Substitutions in a minibinder against a type I restriction endonuclease R subunit

The site posed the problem of covering a largely nonpolar surface, formed where a helix lies against several strands, while accommodating the polar and charged groups at its rim. It belongs to type I restriction endonuclease subunit R from Cyclobacteriaceae, and the sequence used may represent one domain of that protein. All structures and binding effects described here, however reasonable, were computed rather than measured.

Target sequence: MNQEDFPPFPFPQLTIPTFEPRLDFKEDKWWIFDSLRKKFLVLTPEEWVRQHWIQFLILGKNYPKGLFSIEKGMKYNSLQKRTDVLVFDRNGLPYLLIECKAPEVKLNAQVLSQAMTYLHRIECPHLILSNGLNHLVFSWSEKENKLLQSQDLPKSPN

Starting minibinder, 63 residues: MFSEESEEDFLEEFKEFLEFFIQAYAIFKALYDNSDDPEDRRELIEEFLKILKELFEEFLKSQ

Modelled complex:
């Protein structure tokens, strides 16, 4: 691997706060270190968005690392892809779900369908839909007893 | 006609269905408002109506 002559990095700058990624280039692909799984993952546009959210929540919002769900080695199908970030509260209940899409993917009907699948299965007070450039945040409002679009990110669970 | 106990159960289940529908609508509206492409908006409407139909059918089965 040529450290001084790394191939072009094809992943765009996002609107999520930056972090210092641990990167490697091998097998003609970029890889990124996932501090939750403690291993390198193949870096895709979607994984780029996901890792930005994980690190922003941990470093920027003081989310406890131990509350993140660690989903094991799923290869695929479309229903089993691990494009989400799931954070639990200290009582072990779902707290925040983030649906991550690649930056070139519009937030459209497919995202609606996938978000509804999560809401049907998981009662989660906070939901974020993000392609790394545009973000939609929803939080349960106790006052209005319904889910509302929010301009603020949820606070760290405890 | 339902008994009073059966009517209370139905109304509570119907309220839960409506609450889930309201959550679904909030997400749909945000995605719709975020889009400026008419075809994407049409697909969002179609997907929302499909989801609503499926939710309503599931509610009826639970009765």
């Amino acid at each position: 691997m040529n450290q001084e002559d790394f191939p072009p990095f094809p992943f765009p700058q996002l609107t999520i706060p930056t972090f210092e990624p641990r990167l490697d280039f091998k097998e003609d692909k970029w890889w990124i270190f996932d501090s939750l799984r403690k291993k390198f993952l193949v870096l895709t546009p979607e994984e780029w968005v996901r890792q930005h959210w994980i690190q922003f929540l941990i470093l920027g919002k003081n989310y406890p690392k131990g509350l993140f769900s660690i989903e094991k080695g799923m290869k695929y199908n479309s229903l089993q892809k691990r494009t989400d970030v799931l954070v639990f509260d200290r009582n072990g209940l779902p707290y925040l779900l983030i649906e991550c899409k690649a930056p070139e993917v519009k937030l459209n009907a497919q995202v609606l369908s996938q978000a509804m699948t999560y809401l049907h299965r998981i009662e989660c007070p906070h939901l974020i839909l993000s392609n790394g450039l545009n973000h939609l945040v929803f939080s349960w409002s106790e006052k209005e007893n319904k889910l509302l679009q929010s301009q603020d990110l949820p606070k760290s669970p405890n | 006609m339902f008994s009073e106990e059966s009517e209370e159960d139905f109304l509570e289940e119907f309220k839960e269905f409506l609450e889930f529908f309201i959550q679904a609508y909030a997400i749909f509206k945000a995605l719709y408002d975020n889009s400026d492409d008419p075809e994407d908006r049409r697909e969002l409407i179609e997907e929302f109506l499909k989801i609503l139909k499926e939710l309503f059918e599931e509610f009826l089965k639970s009765q």

The binder met the site with two helices. From helix 1, Ile27 and Leu31 lay against nonpolar target residues, including Leu112 and leucines of the strands. From helix 2, Leu44, Glu47 and Ile51 followed the target helix, while binder Asp37 and Asp40 formed salt bridges with target Lys106. Each mutant was made from the current lead, initially this starting design.

(1) I27D greatly reduced predicted binding. Ile27 in helix 1 had contacted target Leu112, Ala115, Leu119, Leu127, Phe138 and Leu147, whereas the mutant could not be placed reliably on the target. Burying a carboxylate among these side chains probably cost its hydration without supplying a polar partner.

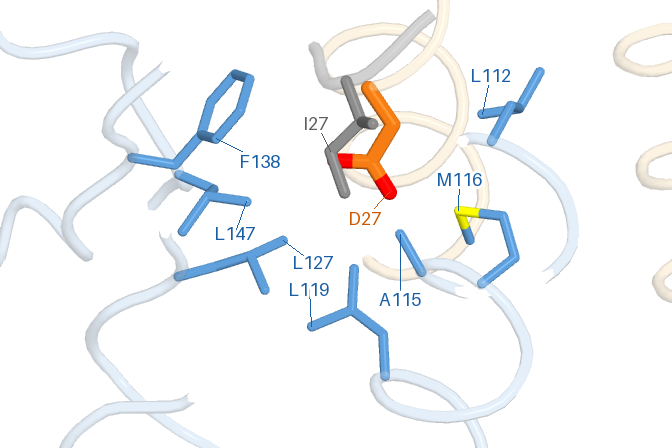
I27D is overlaid on the earlier design's pose, with the old side chain gray, the new one orange and target residues, including Leu112, Leu127 and Phe138, blue. Throughout, dashed lines are the polar contacts of just the one model drawn; a bond that most other predictions lack is treated as absent in the text.

(2) Q23V improved predicted binding, and the mutant became the current lead. Gln23 in helix 1 had rested against target Trp140 and Leu147. Valine kept Leu147 and exchanged Trp140 for Met116, which binder Phe20 ceased to contact. A compact nonpolar side chain may have suited these neighbours better than an amide.

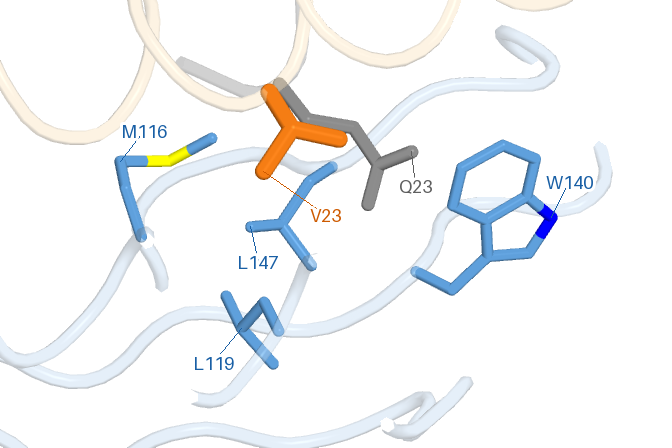
Q23V is shown with target Met116, Leu119, Trp140 and Leu147.

(3) With L44N, predicted binding was sharply reduced. Leu44 in helix 2 had covered target Asn108, Ala109 and Leu112 around the start of the target helix, and no dependable complex emerged without it. The shorter, polar asparagine was presumably a poor replacement for that hydrocarbon surface.

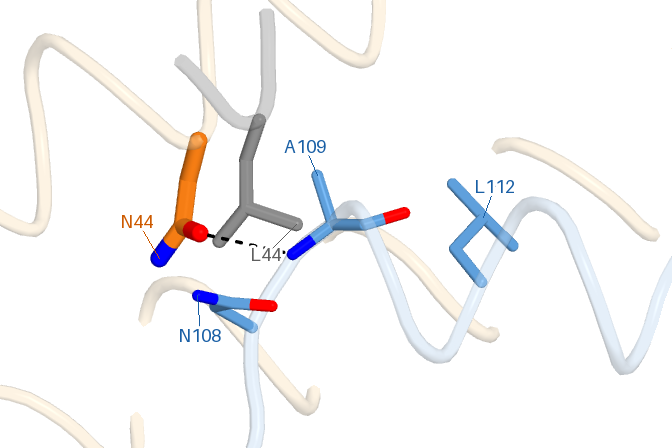
L44N is shown with target Asn108, Ala109 and Leu112.

(4) L44W also reduced predicted binding by a large margin. The leucine's fit against target Asn108, Ala109 and Leu112 gave way to an uncertain binding arrangement. The indole ring was probably too bulky, suggesting that hydrophobicity alone was insufficient here.

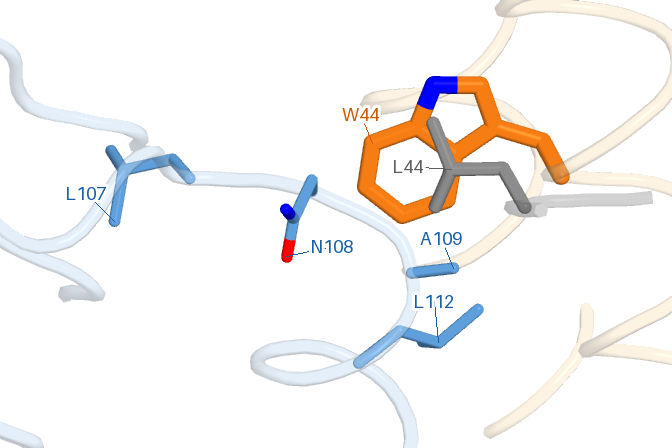
L44W is shown with target Leu107, Asn108, Ala109 and Leu112.

(5) A30L and E43F together strongly reduced predicted binding. Ala30 in helix 1 had sat against target Phe138, and Glu43 in helix 2 had only grazed target Ala109. The mutant had no well-defined bound position. Leucine may have crowded the target strands, but the effects of the two substitutions could not be separated.

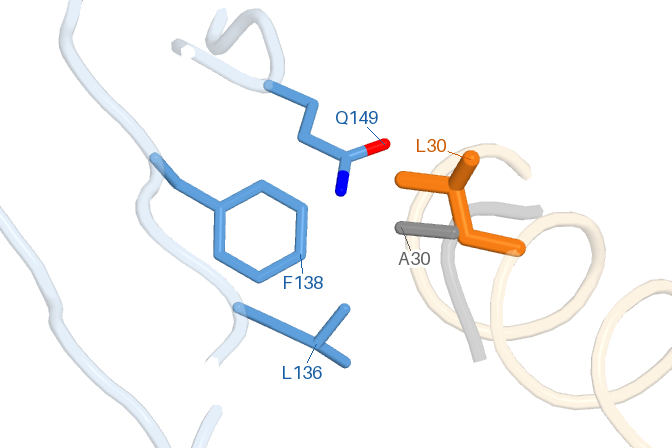
A30L is shown with target Leu136, Phe138 and Gln149.

(6) I27Q left predicted binding greatly reduced. In the current lead, Ile27 contacted target Leu112, Leu127 and Phe138, but with glutamine the binder's placement became unreliable. Because a neutral amide fared as poorly as aspartate, this patch appeared to disfavor polarity in general.

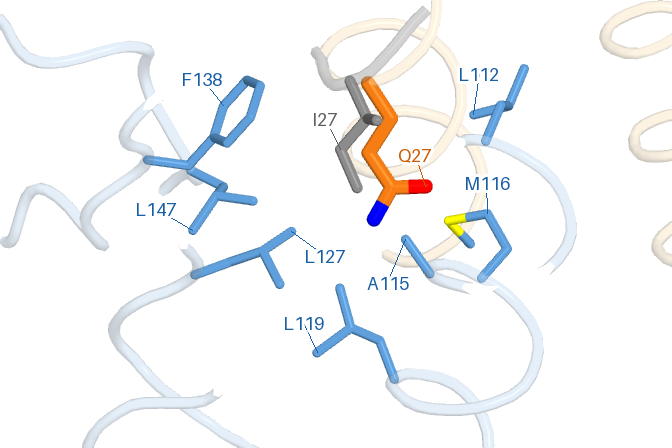
I27Q is overlaid on the earlier design's pose, among target residues including Leu112, Leu127 and Phe138.

(7) E16K improved predicted binding and was carried forward. Neither residue at this helix 1 position made a persistent target contact, so the contacts did not explain the gain. Lysine may have eased repulsion among the binder's nearby Glu12, Glu13 and Glu19.

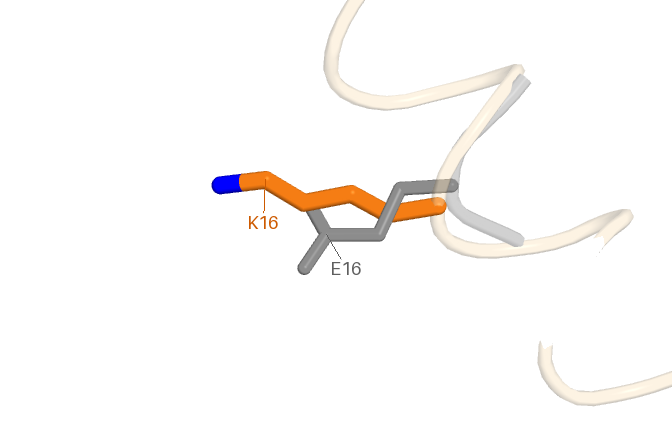
E16K is shown with no target residue near enough to be drawn.

(8) The pair F20M and A30G improved predicted binding, and both helix 1 substitutions entered the current lead. Met20 contacted target His120, as phenylalanine had. Ala30 had rested on target Phe138 and Gln149, whereas glycine only brushed these and Leu136. Binder Ile27 also gained contact with target Leu147. Less bulk may have let the helix settle differently, although neither substitution could be credited alone.

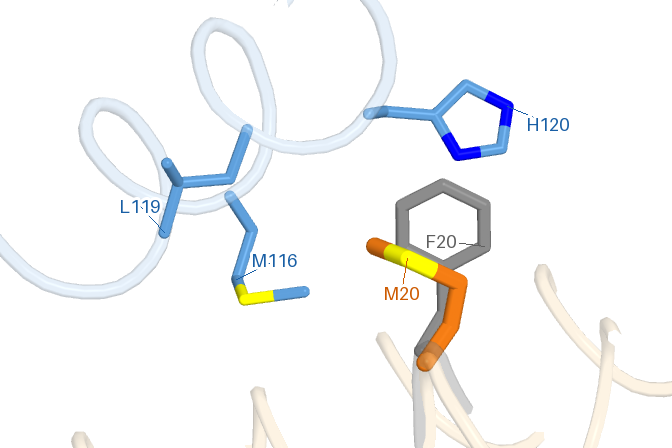
F20M is shown with target Met116, Leu119 and His120.

(9) After V23A, predicted binding was essentially unchanged, and valine was retained. Alanine kept the contact with target Leu147 but lost Met116, while binder Ile27 gained target Ala115. These shifts may have offset each other, leaving either small nonpolar residue acceptable.

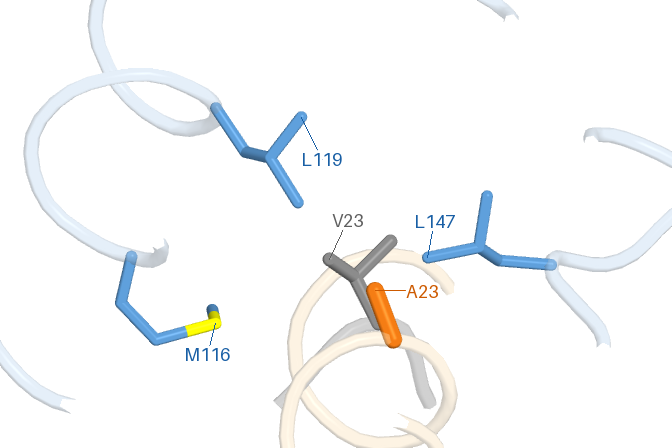
V23A is shown with target Met116, Leu119 and Leu147.

(10) L31F severely reduced predicted binding. Phenylalanine kept the leucine's contacts with target Leu107, Leu112, Leu129 and Leu136 and added Val111. Elsewhere on helix 1, however, Ile22, Val23 and Ile27 lost target Lys146, Met116 and Leu112, respectively, although Ile27 picked up Met116. The larger ring probably displaced the helix, gaining a local contact at the expense of the overall fit.

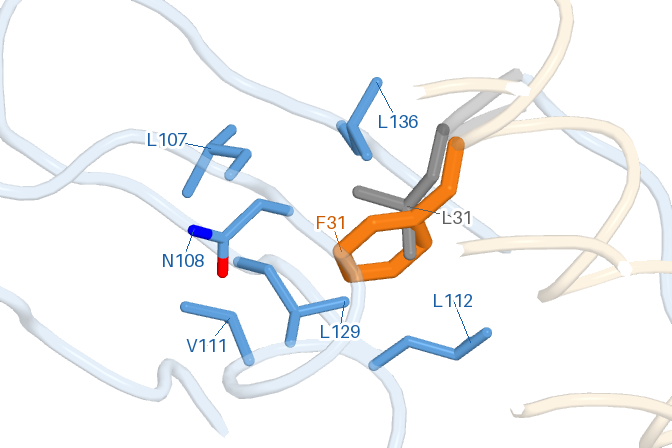
L31F is shown among target residues including Leu107, Val111, Leu112, Leu129 and Leu136.

(11) I27L left predicted binding about the same and was not adopted. Leucine preserved the contacts with target Leu112 and Leu127, lost Leu147, and added Ala115, Met116 and Phe138. Binder Val23 switched from target Met116 to Leu119. Unlike the polar replacements, a similarly sized aliphatic residue seemed to suit this patch, though its wider contacts brought no advantage.

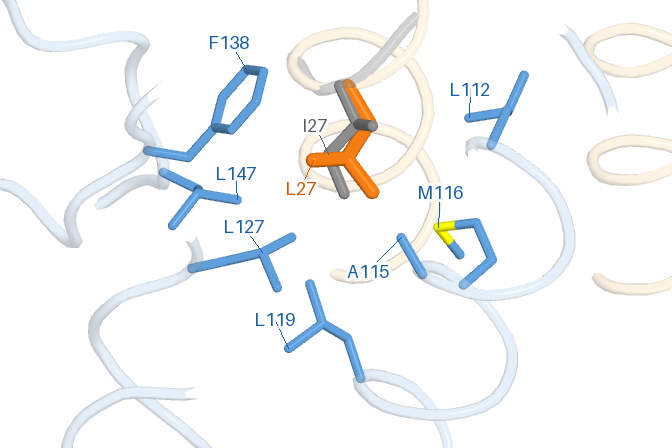
I27L is shown among target residues including Leu112, Met116, Leu127, Phe138 and Leu147.

(12) With L44M, predicted binding was reduced, though less than with asparagine or tryptophan. Methionine still reached target Asn108 and Ala109 but no longer Leu112. Its flexible, unbranched chain apparently reproduced only part of the leucine's fit.

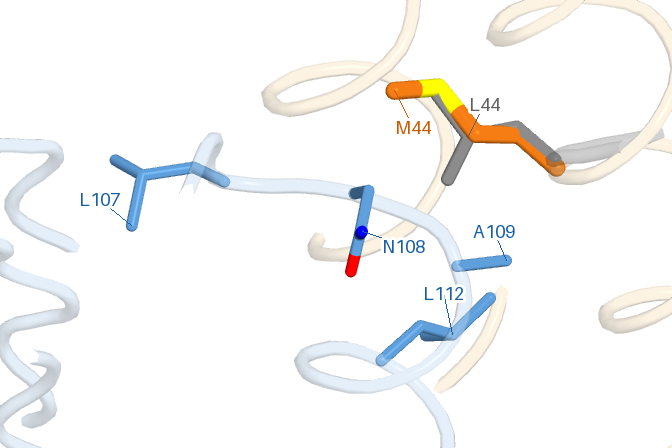
L44M is shown with target Leu107, Asn108, Ala109 and Leu112.

(13) Combining F28Y with L44D greatly reduced predicted binding. Phe28 in helix 1 and Leu44 in helix 2 had both contacted target Leu112, and the mutant yielded no trustworthy complex. A penalty for aspartate would be consistent with the other replacements of Leu44, but the contribution of the tyrosine hydroxyl remained unknown.

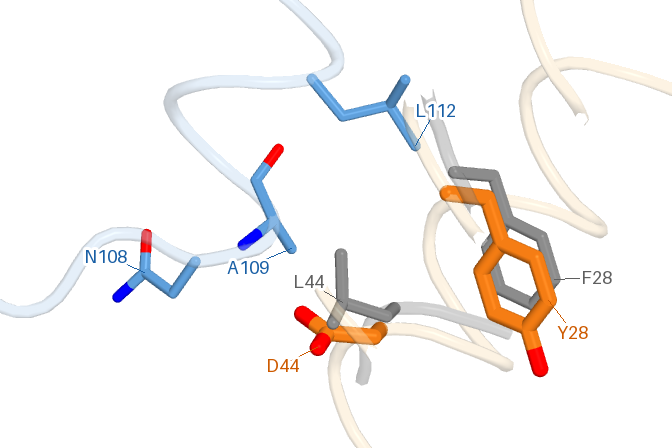
L44D and F28Y are shown with target Asn108, Ala109 and Leu112.

(14) For M20F with F28D, predicted binding was sharply reduced. Met20 had contacted target His120 and Phe28 target Leu112, whereas the mutant's bound position was unresolved. Since earlier leads had tolerated Phe20, a charge beside Leu112 was the likelier cause, although F28D was not tested alone.

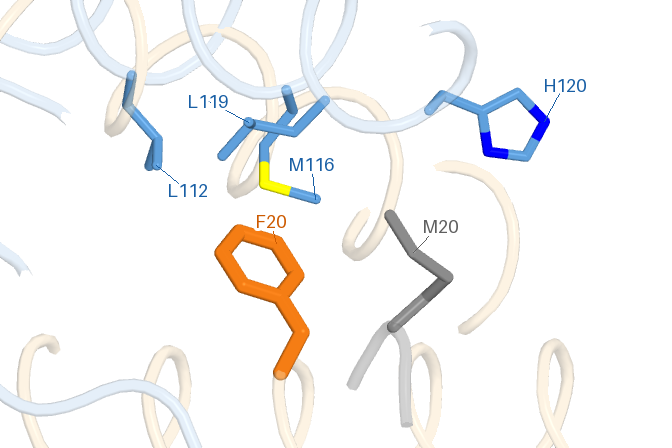
M20F is overlaid on the earlier design's pose, with target Leu112, Met116, Leu119 and His120.

(15) N34I made no appreciable difference to predicted binding, so asparagine stayed. At the end of helix 1, isoleucine maintained the contact with target Leu136 and added Leu107, while binder Ile27 lost target Leu147. This position seemed to accept either polar or nonpolar character.

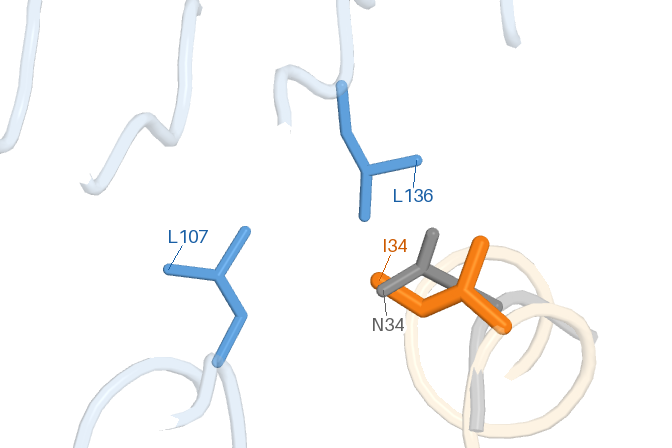
N34I is shown with target Leu107 and Leu136.

(16) L55N reduced predicted binding. Both residues at this helix 2 position made only glancing contact with target His120, but the mutant lost the hydrogen bond from binder Glu58 to that histidine. Leucine, which favors helices more than asparagine does, may have helped hold Glu58 in place.

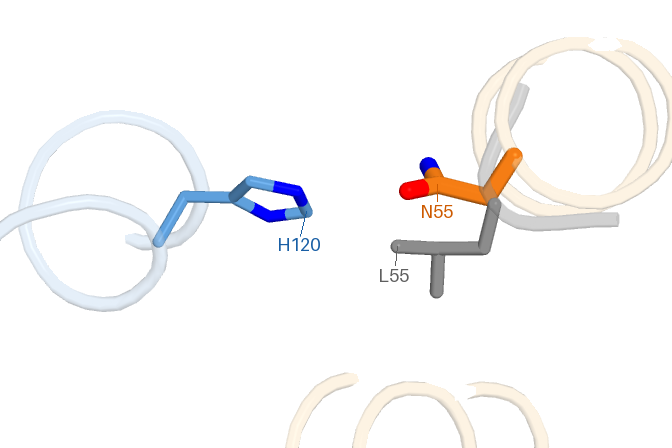
L55N is shown with target His120.

The best design was mutant 8, which carried E16K, F20M, Q23V and A30G. Its predicted binding was greatly improved over the start, and its interface was modelled with confidence.

Final sequence: MFSEESEEDFLEEFKKFLEMFIVAYAIFKGLYDNSDDPEDRRELIEEFLKILKELFEEFLKSQ

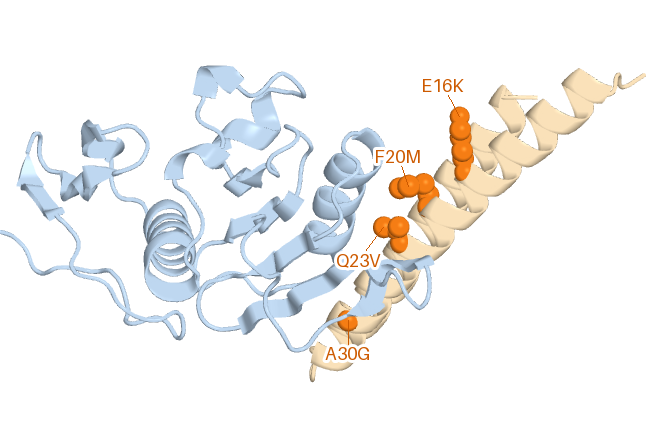
The whole final complex is shown with the target pale blue, the binder pale orange and the side chains that differ from the start as orange spheres.

Overall, the predictions favored a closely fitted nonpolar core around target Leu112, carried by binder positions 27, 31 and 44. They favored isoleucine or leucine at 27, leucine over phenylalanine at 31, and leucine over every alternative tried at 44. Binder Phe28 and Ile51 completed this core, though Phe28 was changed only in pairs and Ile51 never. At the rim, binder Asp37 and Asp40 paired with target Lys106, while Glu47 and Glu58 formed hydrogen bonds to target Ser113 and His120, respectively. None of these acidic residues was varied.

Elsewhere on the binder, the predictions favored valine or alanine at 23, methionine at 20 together with glycine at 30, lysine over glutamate at 16, and leucine over asparagine at 55. They argued against polar or charged side chains in the core and against aromatic bulk at 31 or 44, even where a larger ring added a contact.